# Substitutions in a nanobody against a bacterial helix-hairpin-helix protein

The target is a helix-hairpin-helix domain-containing protein from bacteria.

Target sequence: MKLSVVAPSDKHLAIRDFQRIPGVGRQIAEDLWALGYRSVEELRGQDPDSMYEKLCDQSHVIIDRCMLYVFRCAVYFASNSRHDPELLKWWRWKDRQKAANE

Starting nanobody, numbered sequentially along the chain: DVQLVESGGGLVQPGGSLRLSCAASGFTFSTFMMGWFRQAPGKEREFIGAISILADETFYAVSVKGRFTISRDNSKNTLYLQMNSLRPEDTAVYYCAANNSFRFRPDNLPYWGQGTLVTVSS

Here is the predicted structure of the unmutated complex.
């Protein structure tokens, strides 16, 4: 099977798989599918900045930078067999200049 | 009950400045993307700009870029629009809008204020 092609019936399985990632609900799982990913395993070693840029390029809507932070967390989740509980909090992945609190 | 209430509108001369406020209540303000819109008499509602949940990015329509600045104060549950170098074509009712999502879709937002009138005239 080609990495980017999955039968339509497999989409529900991929969406459920993605939702194992902290901070990834149904909408963000759909975004991962639209980016071409088919499982959490496929996020291993991916570049979150490129994922965010591609999502923004495909969209006719404004996508909050928090999506990039979720993608950073998702790649960490997929790339490690053990996880630091603090690094499973997607908001910990915001930019290192933390002067702008919200 | 999500409530958005704009204030600060009024009459101003061309070249002047105004600062609009949008007071929010009934929700956790720091989890919402926020934005400003305007509607001039007889025209479609126009997107002005938006600000990210963490206030680390702002977005502006070309018509206002460089003249308008959006900011937010999450401790006061308030969104702001600083309008400088005002022109007669900026005359409109200004609305704030919000979405509890990482997406801000200008043509489909669930929460709106009732508007504040800005008139730019000599």
């Amino acid at each position: 099977m080609k990495l980017s092609v999955v039968a339509p019936s497999d989409k529900h399985l991929a969406i459920r798989d993605f939702q194992r990632i902290p901070g990834v609900g149904r909408q963000i799982a759909e975004d991962l599918w639209a980016l071409g990913y088919r499982s959490v395993e496929e996020l291993r070693g991916q570049d979150p900045d490129s994922m965010y840029e591609k999502l923004c390029d495909q969209s006719h809507v404004i996508i909050d930078r928090c999506m990039l932070y979720v993608f950073r967390c998702a790649v960490y989740f997929a790339s490690n067999s053990r996880h630091d509980p603090e690094l499973l909090k997607w908001w910990r992945w915001k930019d290192r200049q933390k002067a702008a609190n919200e | 009950d999500v409530q958005l209430v704009e204030s600060g509108g009024g009459l101003v001369q061309p070249g002047g400045s105004l600062r609009l406020s949008c007071a929010a209540s009934g929700f956790t303000f720091s989890t919402f993307m926020m934005g400003w819109f305007r509607q001039a008499p007889g025209k479609e509602r126009e997107f002005i700009g938006a600000i990210s949940i963490l206030a680390d990015e702002t977005f502006y329509a070309v018509s206002v870029k460089g003249r308008f600045t959006i900011s937010r104060d999450n401790s006061k549950n308030t969104l702001y629009l600083q309008m400088n170098s005002l022109r007669p074509e900026d005359t409109a009712v200004y609305y704030c809008a919000a979405n509890n999502s990482f997406r801000f879709r200008p043509d489909n937002l669930p929460y709106w204020g009732q508007g504040t009138l800005v008139t730019v005239s000599s």

All the structures and binding outcomes here are computer predictions, not measurements.

## Candidate 1: Phe104Trp

Phe104Trp against this target: predicted to be unfavorable. In the parent sequence, meaning the best design so far, Phe104 of CDR3 rests against target Ile62, and the two backbones share a hydrogen bond. With tryptophan there is no reliable placement of the nanobody, so the contacts cannot tell us why the larger ring fares worse here. Phe104 stays.

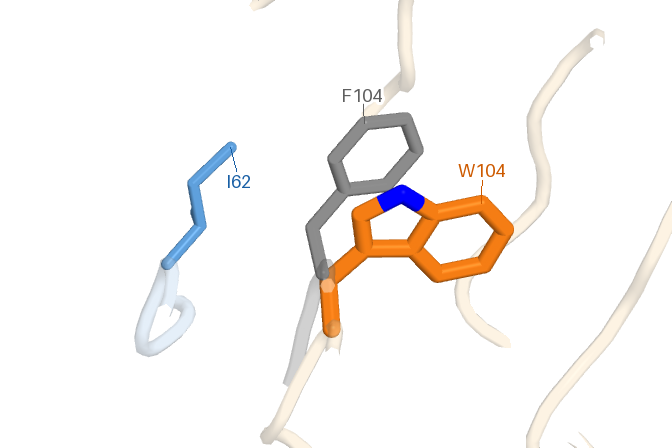
Phe104Trp beside target Ile62, with the old side chain in gray, the new one in orange and the target in blue. Each close-up shows one of several predicted models, with close polar atoms joined by dashes; a bond that most other predictions lack is treated as absent in the text.

## Candidate 2: Ala55Lys and Phe59Tyr

Honestly, the Ala55Lys/Phe59Tyr mutant looks like a wash in the prediction. Both positions are in CDR2, where neither alanine nor lysine at 55 has a consistent partner on the target. Tyr59 keeps the ring contact with target Ile62 and adds a hydrogen bond to the backbone of Arg65, while the nanobody's Phe104 loses its packing against Ile62. The gain and loss may offset each other, and neither substitution is kept.

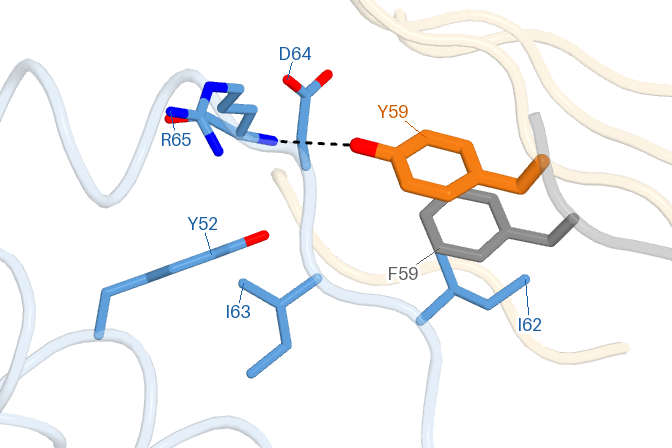
Phe59Tyr with target Tyr52 and the stretch from Ile62 to Arg65.

## Candidate 3: Asp56Phe

Predicted effect on affinity, Asp56Phe: detrimental. Asp56 in CDR2 lies against target Arg65 and hydrogen-bonds to Tyr69, though it also sits near the like charge of target Asp95. Phenylalanine removes that charge, but its side chain cannot make the hydrogen bond, and the modelled complex becomes uncertain. The aspartate's polar interactions are probably worth more than any repulsion costs, and it stays.

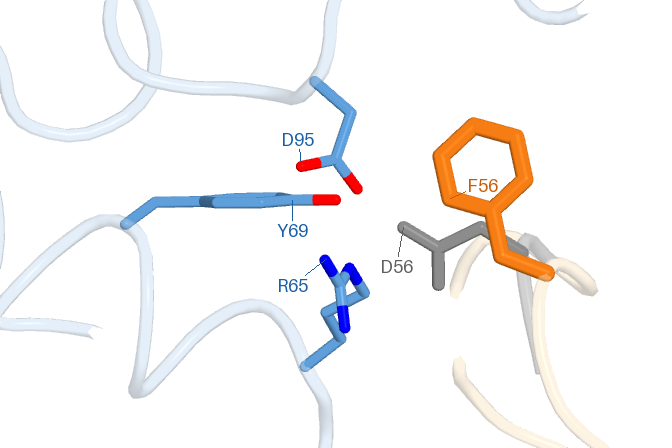
Asp56Phe with target Arg65, Tyr69 and Asp95.

## Candidate 4: Phe102Ala

For Phe102Ala, the computed verdict is unfavorable. Phe102 in CDR3 nestles among target Ile28, Asp64, Cys66, Met67, Val70 and Trp90, with a main-chain hydrogen bond to Asp64. The alanine variant has no dependable binding geometry. A methyl group would leave this largely hydrophobic pocket mostly empty, which is the likely problem. The parent sequence keeps Phe102.

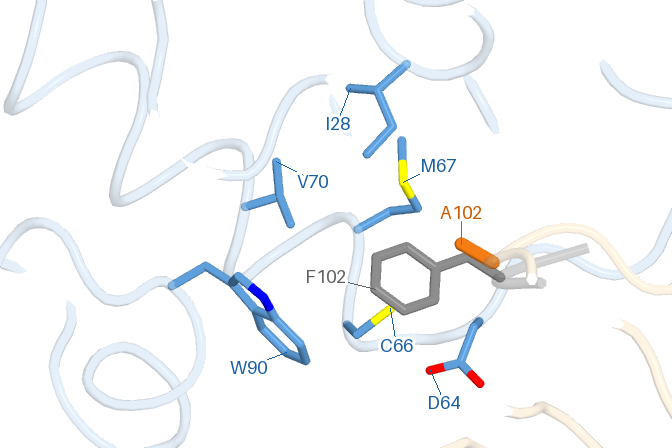
Phe102Ala among target Ile28, Asp64, Cys66, Met67, Val70 and Trp90.

## Candidate 5: Met33Tyr

Frankly, the Met33Tyr mutant looks like a big step backward in predicted binding. Met33 in CDR1 lies across target loop residues Ile62 and Asp64, and with tyrosine no convincing complex emerges. One plausible reading is that slim, flexible methionine adapts to this loop in a way a rigid ring cannot. The substitution is dropped.

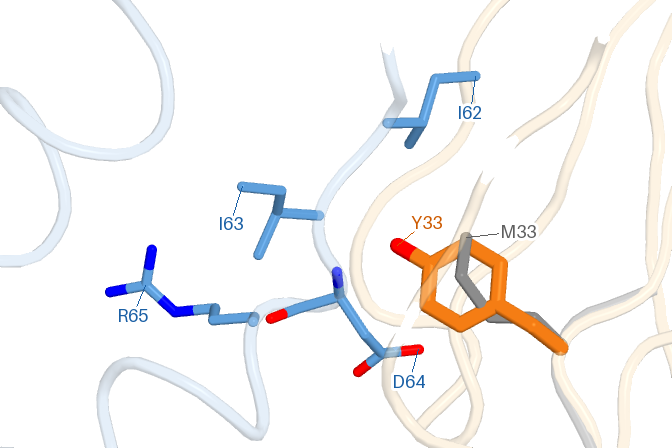
Met33Tyr laid onto the earlier design's pose, with target Ile62, Ile63, Asp64 and Arg65.

## Candidate 6: Ile53Asn

Expected effect of Ile53Asn on affinity: detrimental. Ile53 in CDR2 touches target Asp64 and Cys66 and hydrogen-bonds to Asp64 through its own backbone. Asparagine could keep that bond in principle, but the variant cannot be placed with confidence. A short polar side chain may simply offer too little packing surface. The parent sequence is unchanged.

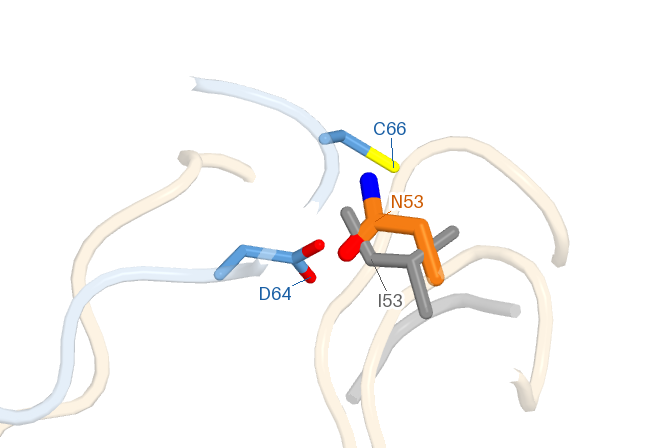
Ile53Asn beside target Asp64 and Cys66.

## Candidate 7: Ile53Arg

Ile53Arg against this target: favorable, as modelled. Arginine preserves the backbone hydrogen bond and the packing against target Asp64 and Cys66, and it adds a salt bridge to Asp64. Its long aliphatic stem seems to stand in for isoleucine while its tip supplies a complementary charge. The nanobody's Asp56 is also no longer close to target Asp95, which may help. Arg53 joins the parent sequence.

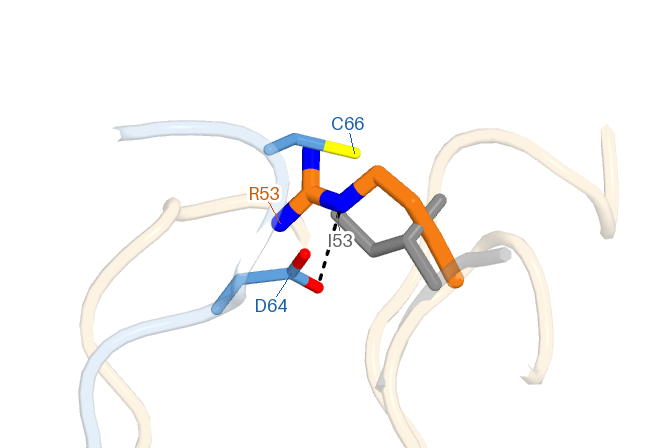
Ile53Arg beside target Asp64 and Cys66.

## Candidate 8: Pro106Glu

The Pro106Glu mutant looks like a wash for predicted binding. Pro106 in CDR3 only grazes target Ile62, and glutamate finds no lasting partner. The nanobody's Arg103 also loses a contact with target Ile63, at no evident cost. Position 106 appears too peripheral for the new charge to matter, and proline stays.

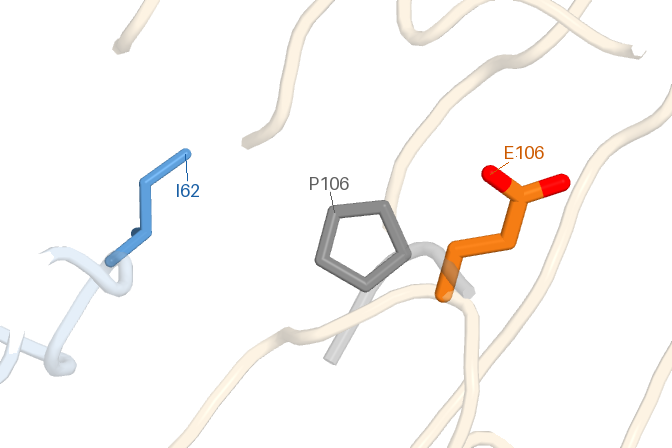
Pro106Glu near target Ile62.

## Candidate 9: Arg103Tyr

Computed effect on affinity, Arg103Tyr: beneficial. Arg103 in CDR3 forms a salt bridge with target Asp31 and leans on Val61 and Ile63. Tyrosine trades the salt bridge for a hydrogen bond to the same aspartate and packs against target Gln27, Asp31, Val61 and Met67.

The likely advantage is that the ring covers more of this mixed polar and hydrophobic patch while still giving Asp31 a partner. The gain comes even though the nanobody's Asp56 now sits near the like charge of target Asp64. Tyr103 is carried forward with Arg53.

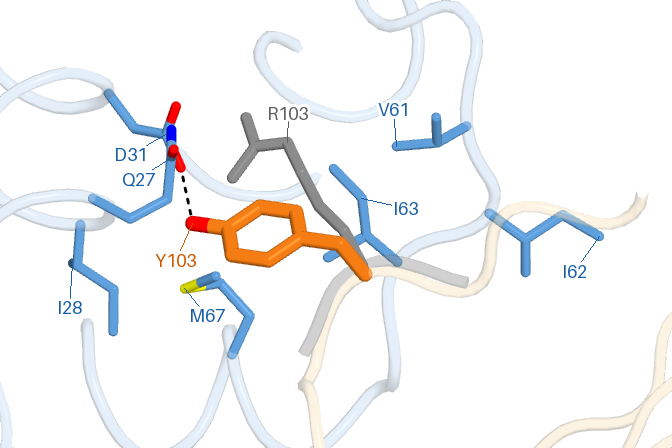
Arg103Tyr with target Gln27, Asp31, Val61, Ile63 and Met67.

## Candidate 10: Arg53His and Glu57Asp

Arg53His with Glu57Asp comes out strongly unfavorable in the prediction. His53 still touches and hydrogen-bonds to target Asp64, but the salt bridge and the Cys66 contact are gone. Further along CDR2, the shorter Asp57 stays against target Arg65 but loses glutamate's hydrogen bond to target Tyr52. In CDR3, Phe102 loses touch with target Val70 while Tyr103 picks up Ile63.

The lost salt bridge is a reasonable suspect, but the effects of the two substitutions cannot be separated. Both are discarded.

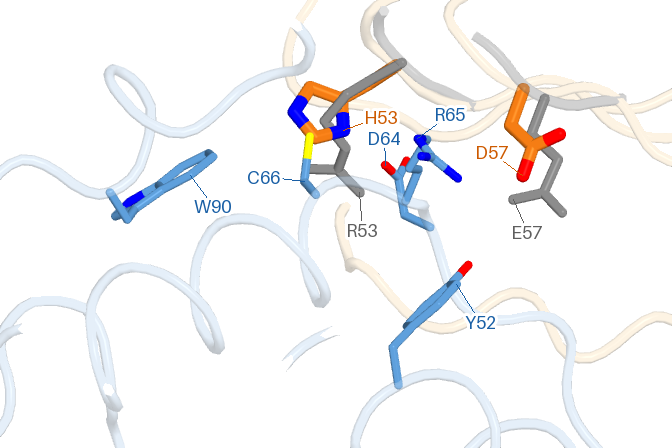
Arg53His and Glu57Asp with target Tyr52, Asp64, Arg65, Cys66 and Trp90.

## Candidate 11: Met33Phe

Honestly, the modelled Met33Phe mutant looks like a large step backward. Phenylalanine keeps methionine's contacts with target Ile62 and Asp64 and adds Ile63, which the nanobody's Tyr103 now touches too. Those contacts do not explain the drop. Since tyrosine also does badly here, an aromatic ring may be too bulky or stiff for the space against the loop. Met33 stays.

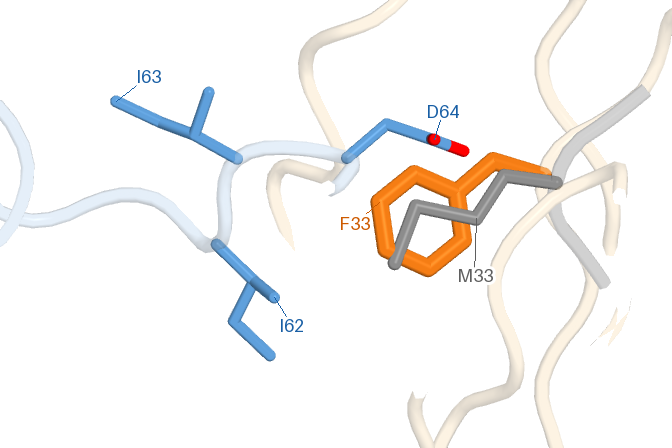
Met33Phe against target Ile62, Ile63 and Asp64.

## Candidate 12: Phe102Tyr

Predicted effect of Phe102Tyr on affinity: detrimental. Tyrosine keeps the main-chain hydrogen bond to target Asp64 and still meets Ile28, Cys66 and Met67, but it no longer packs against Asp64, Val70 or Trp90. A new contact between the nanobody's Tyr103 and target Ile63 does not make up the difference. The hydroxyl probably sits poorly in a hydrophobic pocket and keeps the ring from seating fully. Phe102 is retained.

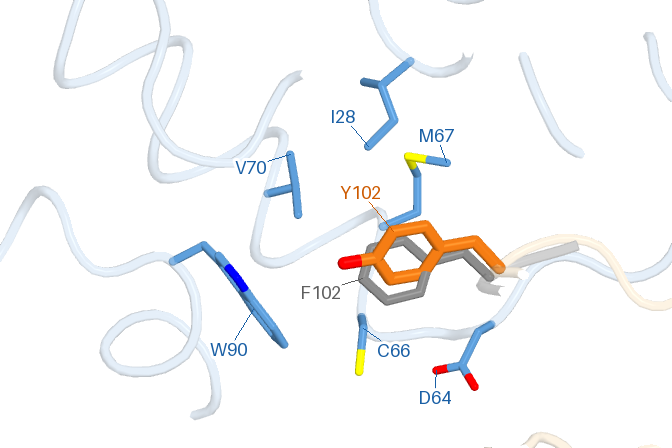
Phe102Tyr among target Ile28, Asp64, Cys66, Met67, Val70 and Trp90.

## Candidate 13: Met33Gln and Glu57Asp

Met33Gln plus Glu57Asp against this target: predicted to be very unfavorable. Glutamine is close to methionine in length but polar, and it holds on to target Asp64 while losing Ile62. Asp57 again keeps target Arg65 and loses the hydrogen bond to Tyr52. Position 33 may need hydrophobic character as well as flexibility, but Glu57Asp has now appeared in two poor pairs and could be responsible too. Neither is kept.

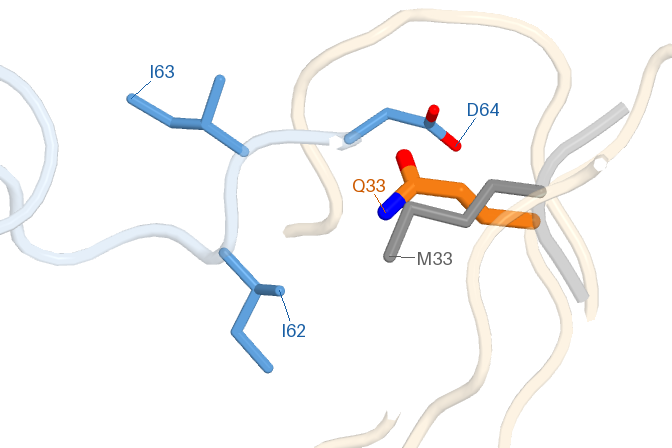
Met33Gln against target Ile62, Ile63 and Asp64.

## Candidate 14: Leu54Phe and Glu57Gly

The Leu54Phe/Glu57Gly mutant looks like an improvement in computed binding. Phe54 in CDR2 meets the same target residues as leucine, Cys66, Tyr69 and Lys94, but with a broader, flatter surface. Gly57 gives up the hydrogen bond to target Tyr52 and only brushes Arg65. Meanwhile, the nanobody's Ser52 gains hydrogen bonds to target Asp64 and the backbone of Arg65, and its Asp56 is no longer close to Asp64.

Glycine may let CDR2 settle into a better position, the ring may pack better, or both. Neither can take sole credit, and they enter the parent sequence together.

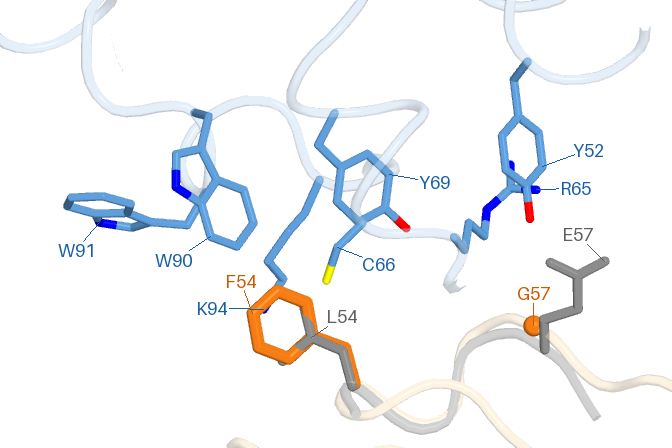
Leu54Phe and Glu57Gly with target Tyr52, Arg65, Cys66, Tyr69 and Lys94.

## Candidate 15: Phe54Tyr and Pro106Val

Effect on affinity, Phe54Tyr with Pro106Val: none expected. Tyr54 lies against target Cys66, Tyr69 and Lys94 just as phenylalanine does, and Val106 skims target Ile62 as lightly as proline. The site around position 54 seems able to accommodate a hydroxyl, unlike the pocket around 102, although no new hydrogen bond to the target appears. The parent sequence keeps Phe54 and Pro106.

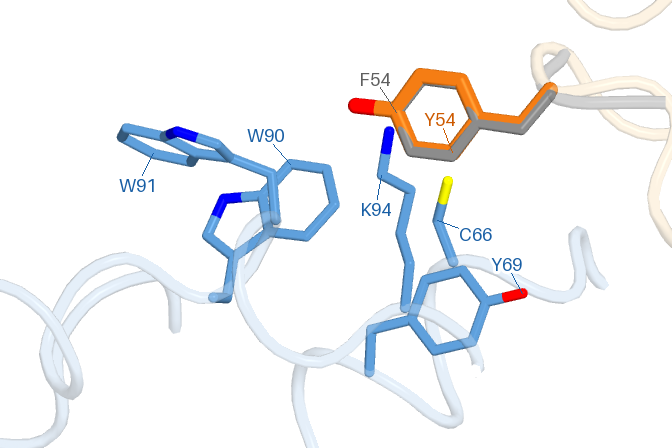
Phe54Tyr with target Cys66, Tyr69, Trp90, Trp91 and Lys94.

## Candidate 16: Tyr103Ala

For Tyr103Ala, the prediction is strongly unfavorable. Alanine loses the hydrogen bond to target Asp31 and the ring's packing against Gln27, Asp31, Val61 and Met67, leaving only glancing contact with Val61, Ile62 and Ile63. The nanobody's Met33 also slips off target Ile62. This suggests that position 103 needs a side chain long enough to reach the target helix bearing Asp31, as both arginine and tyrosine do. Tyr103 stays.

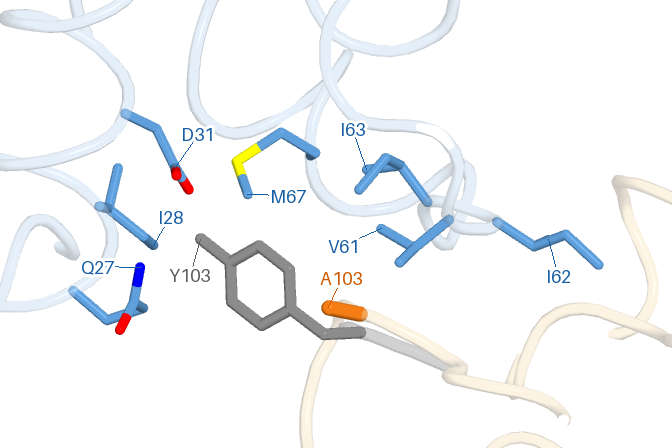
Tyr103Ala with target Gln27, Asp31, Val61, Ile62, Ile63 and Met67.

## Candidate 17: Phe104Trp in the current parent sequence

Honestly, this Phe104Trp mutant looks like a wash as modelled. Tryptophan keeps both the main-chain hydrogen bond and the packing with target Ile62. Elsewhere on the nanobody, Tyr103 gains target Ile63 and Met33 loses Ile62. The same substitution is unfavorable in the starting design, so the substitutions adopted since may help the interface tolerate the larger ring. With no gain, Phe104 is retained.

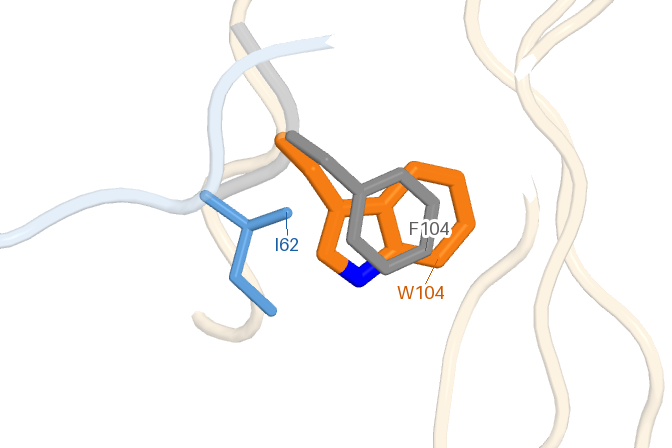
Phe104Trp beside target Ile62.

## Candidate 18: Pro106Glu in the current parent sequence

Predicted effect on affinity, Pro106Glu: essentially none. Once again, proline's faint contact with target Ile62 gives way to a glutamate with no steady partner. The nanobody's Met33 also loses its contact with target Ile62, so that contact alone seems dispensable in this background. Pro106 stays.

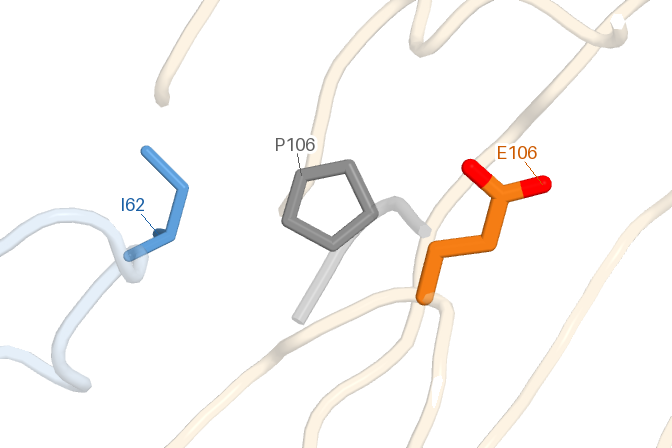
Pro106Glu near target Ile62.

## The resulting design: Ile53Arg, Leu54Phe, Glu57Gly and Arg103Tyr

The best design overall is candidate 14, which carries these four substitutions. Its predicted binding is far better than that of the starting nanobody, and its interface is modelled with confidence.

Final sequence: DVQLVESGGGLVQPGGSLRLSCAASGFTFSTFMMGWFRQAPGKEREFIGAISRFADGTFYAVSVKGRFTISRDNSKNTLYLQMNSLRPEDTAVYYCAANNSFYFRPDNLPYWGQGTLVTVSS

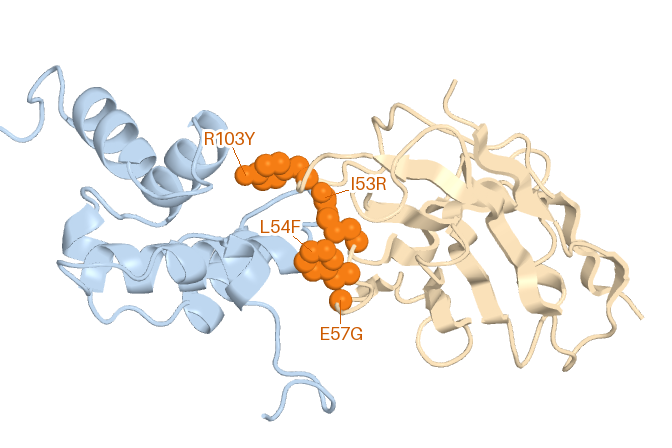
The whole final complex, with the target in pale blue, the nanobody in pale orange and the side chains that differ from the start as orange spheres.

## What this target wants from a binder

The predictions favor a binder that grips the target stretch from Val61 to Met67, with CDR3 positions 102 and 104 making main-chain hydrogen bonds to Asp64 and Ile62. Phenylalanine suits the hydrophobic pocket at 102 better than alanine or tyrosine. At 103, tyrosine does best of the residues tried, combining broad packing with a hydrogen bond to target Asp31. At 104, phenylalanine is enough.

In CDR2, the predictions favor arginine at 53 to pair with target Asp64, and aspartate at 56 beside target Arg65 and Tyr69. They also favor an aromatic ring at 54 together with glycine at 57, a combination in which the nanobody's Ser52 hydrogen-bonds to the target. In CDR1, flexible, hydrophobic methionine is preferred at 33.

On the same computed evidence, avoid rings at binder positions 33 and 56, asparagine at 53 and truncation at 102 or 103. Be wary of His53, Gln33 and Asp57, which fare badly but are only seen in pairs. The substitutions tried at 55, 59 and 106 offer no predicted gain.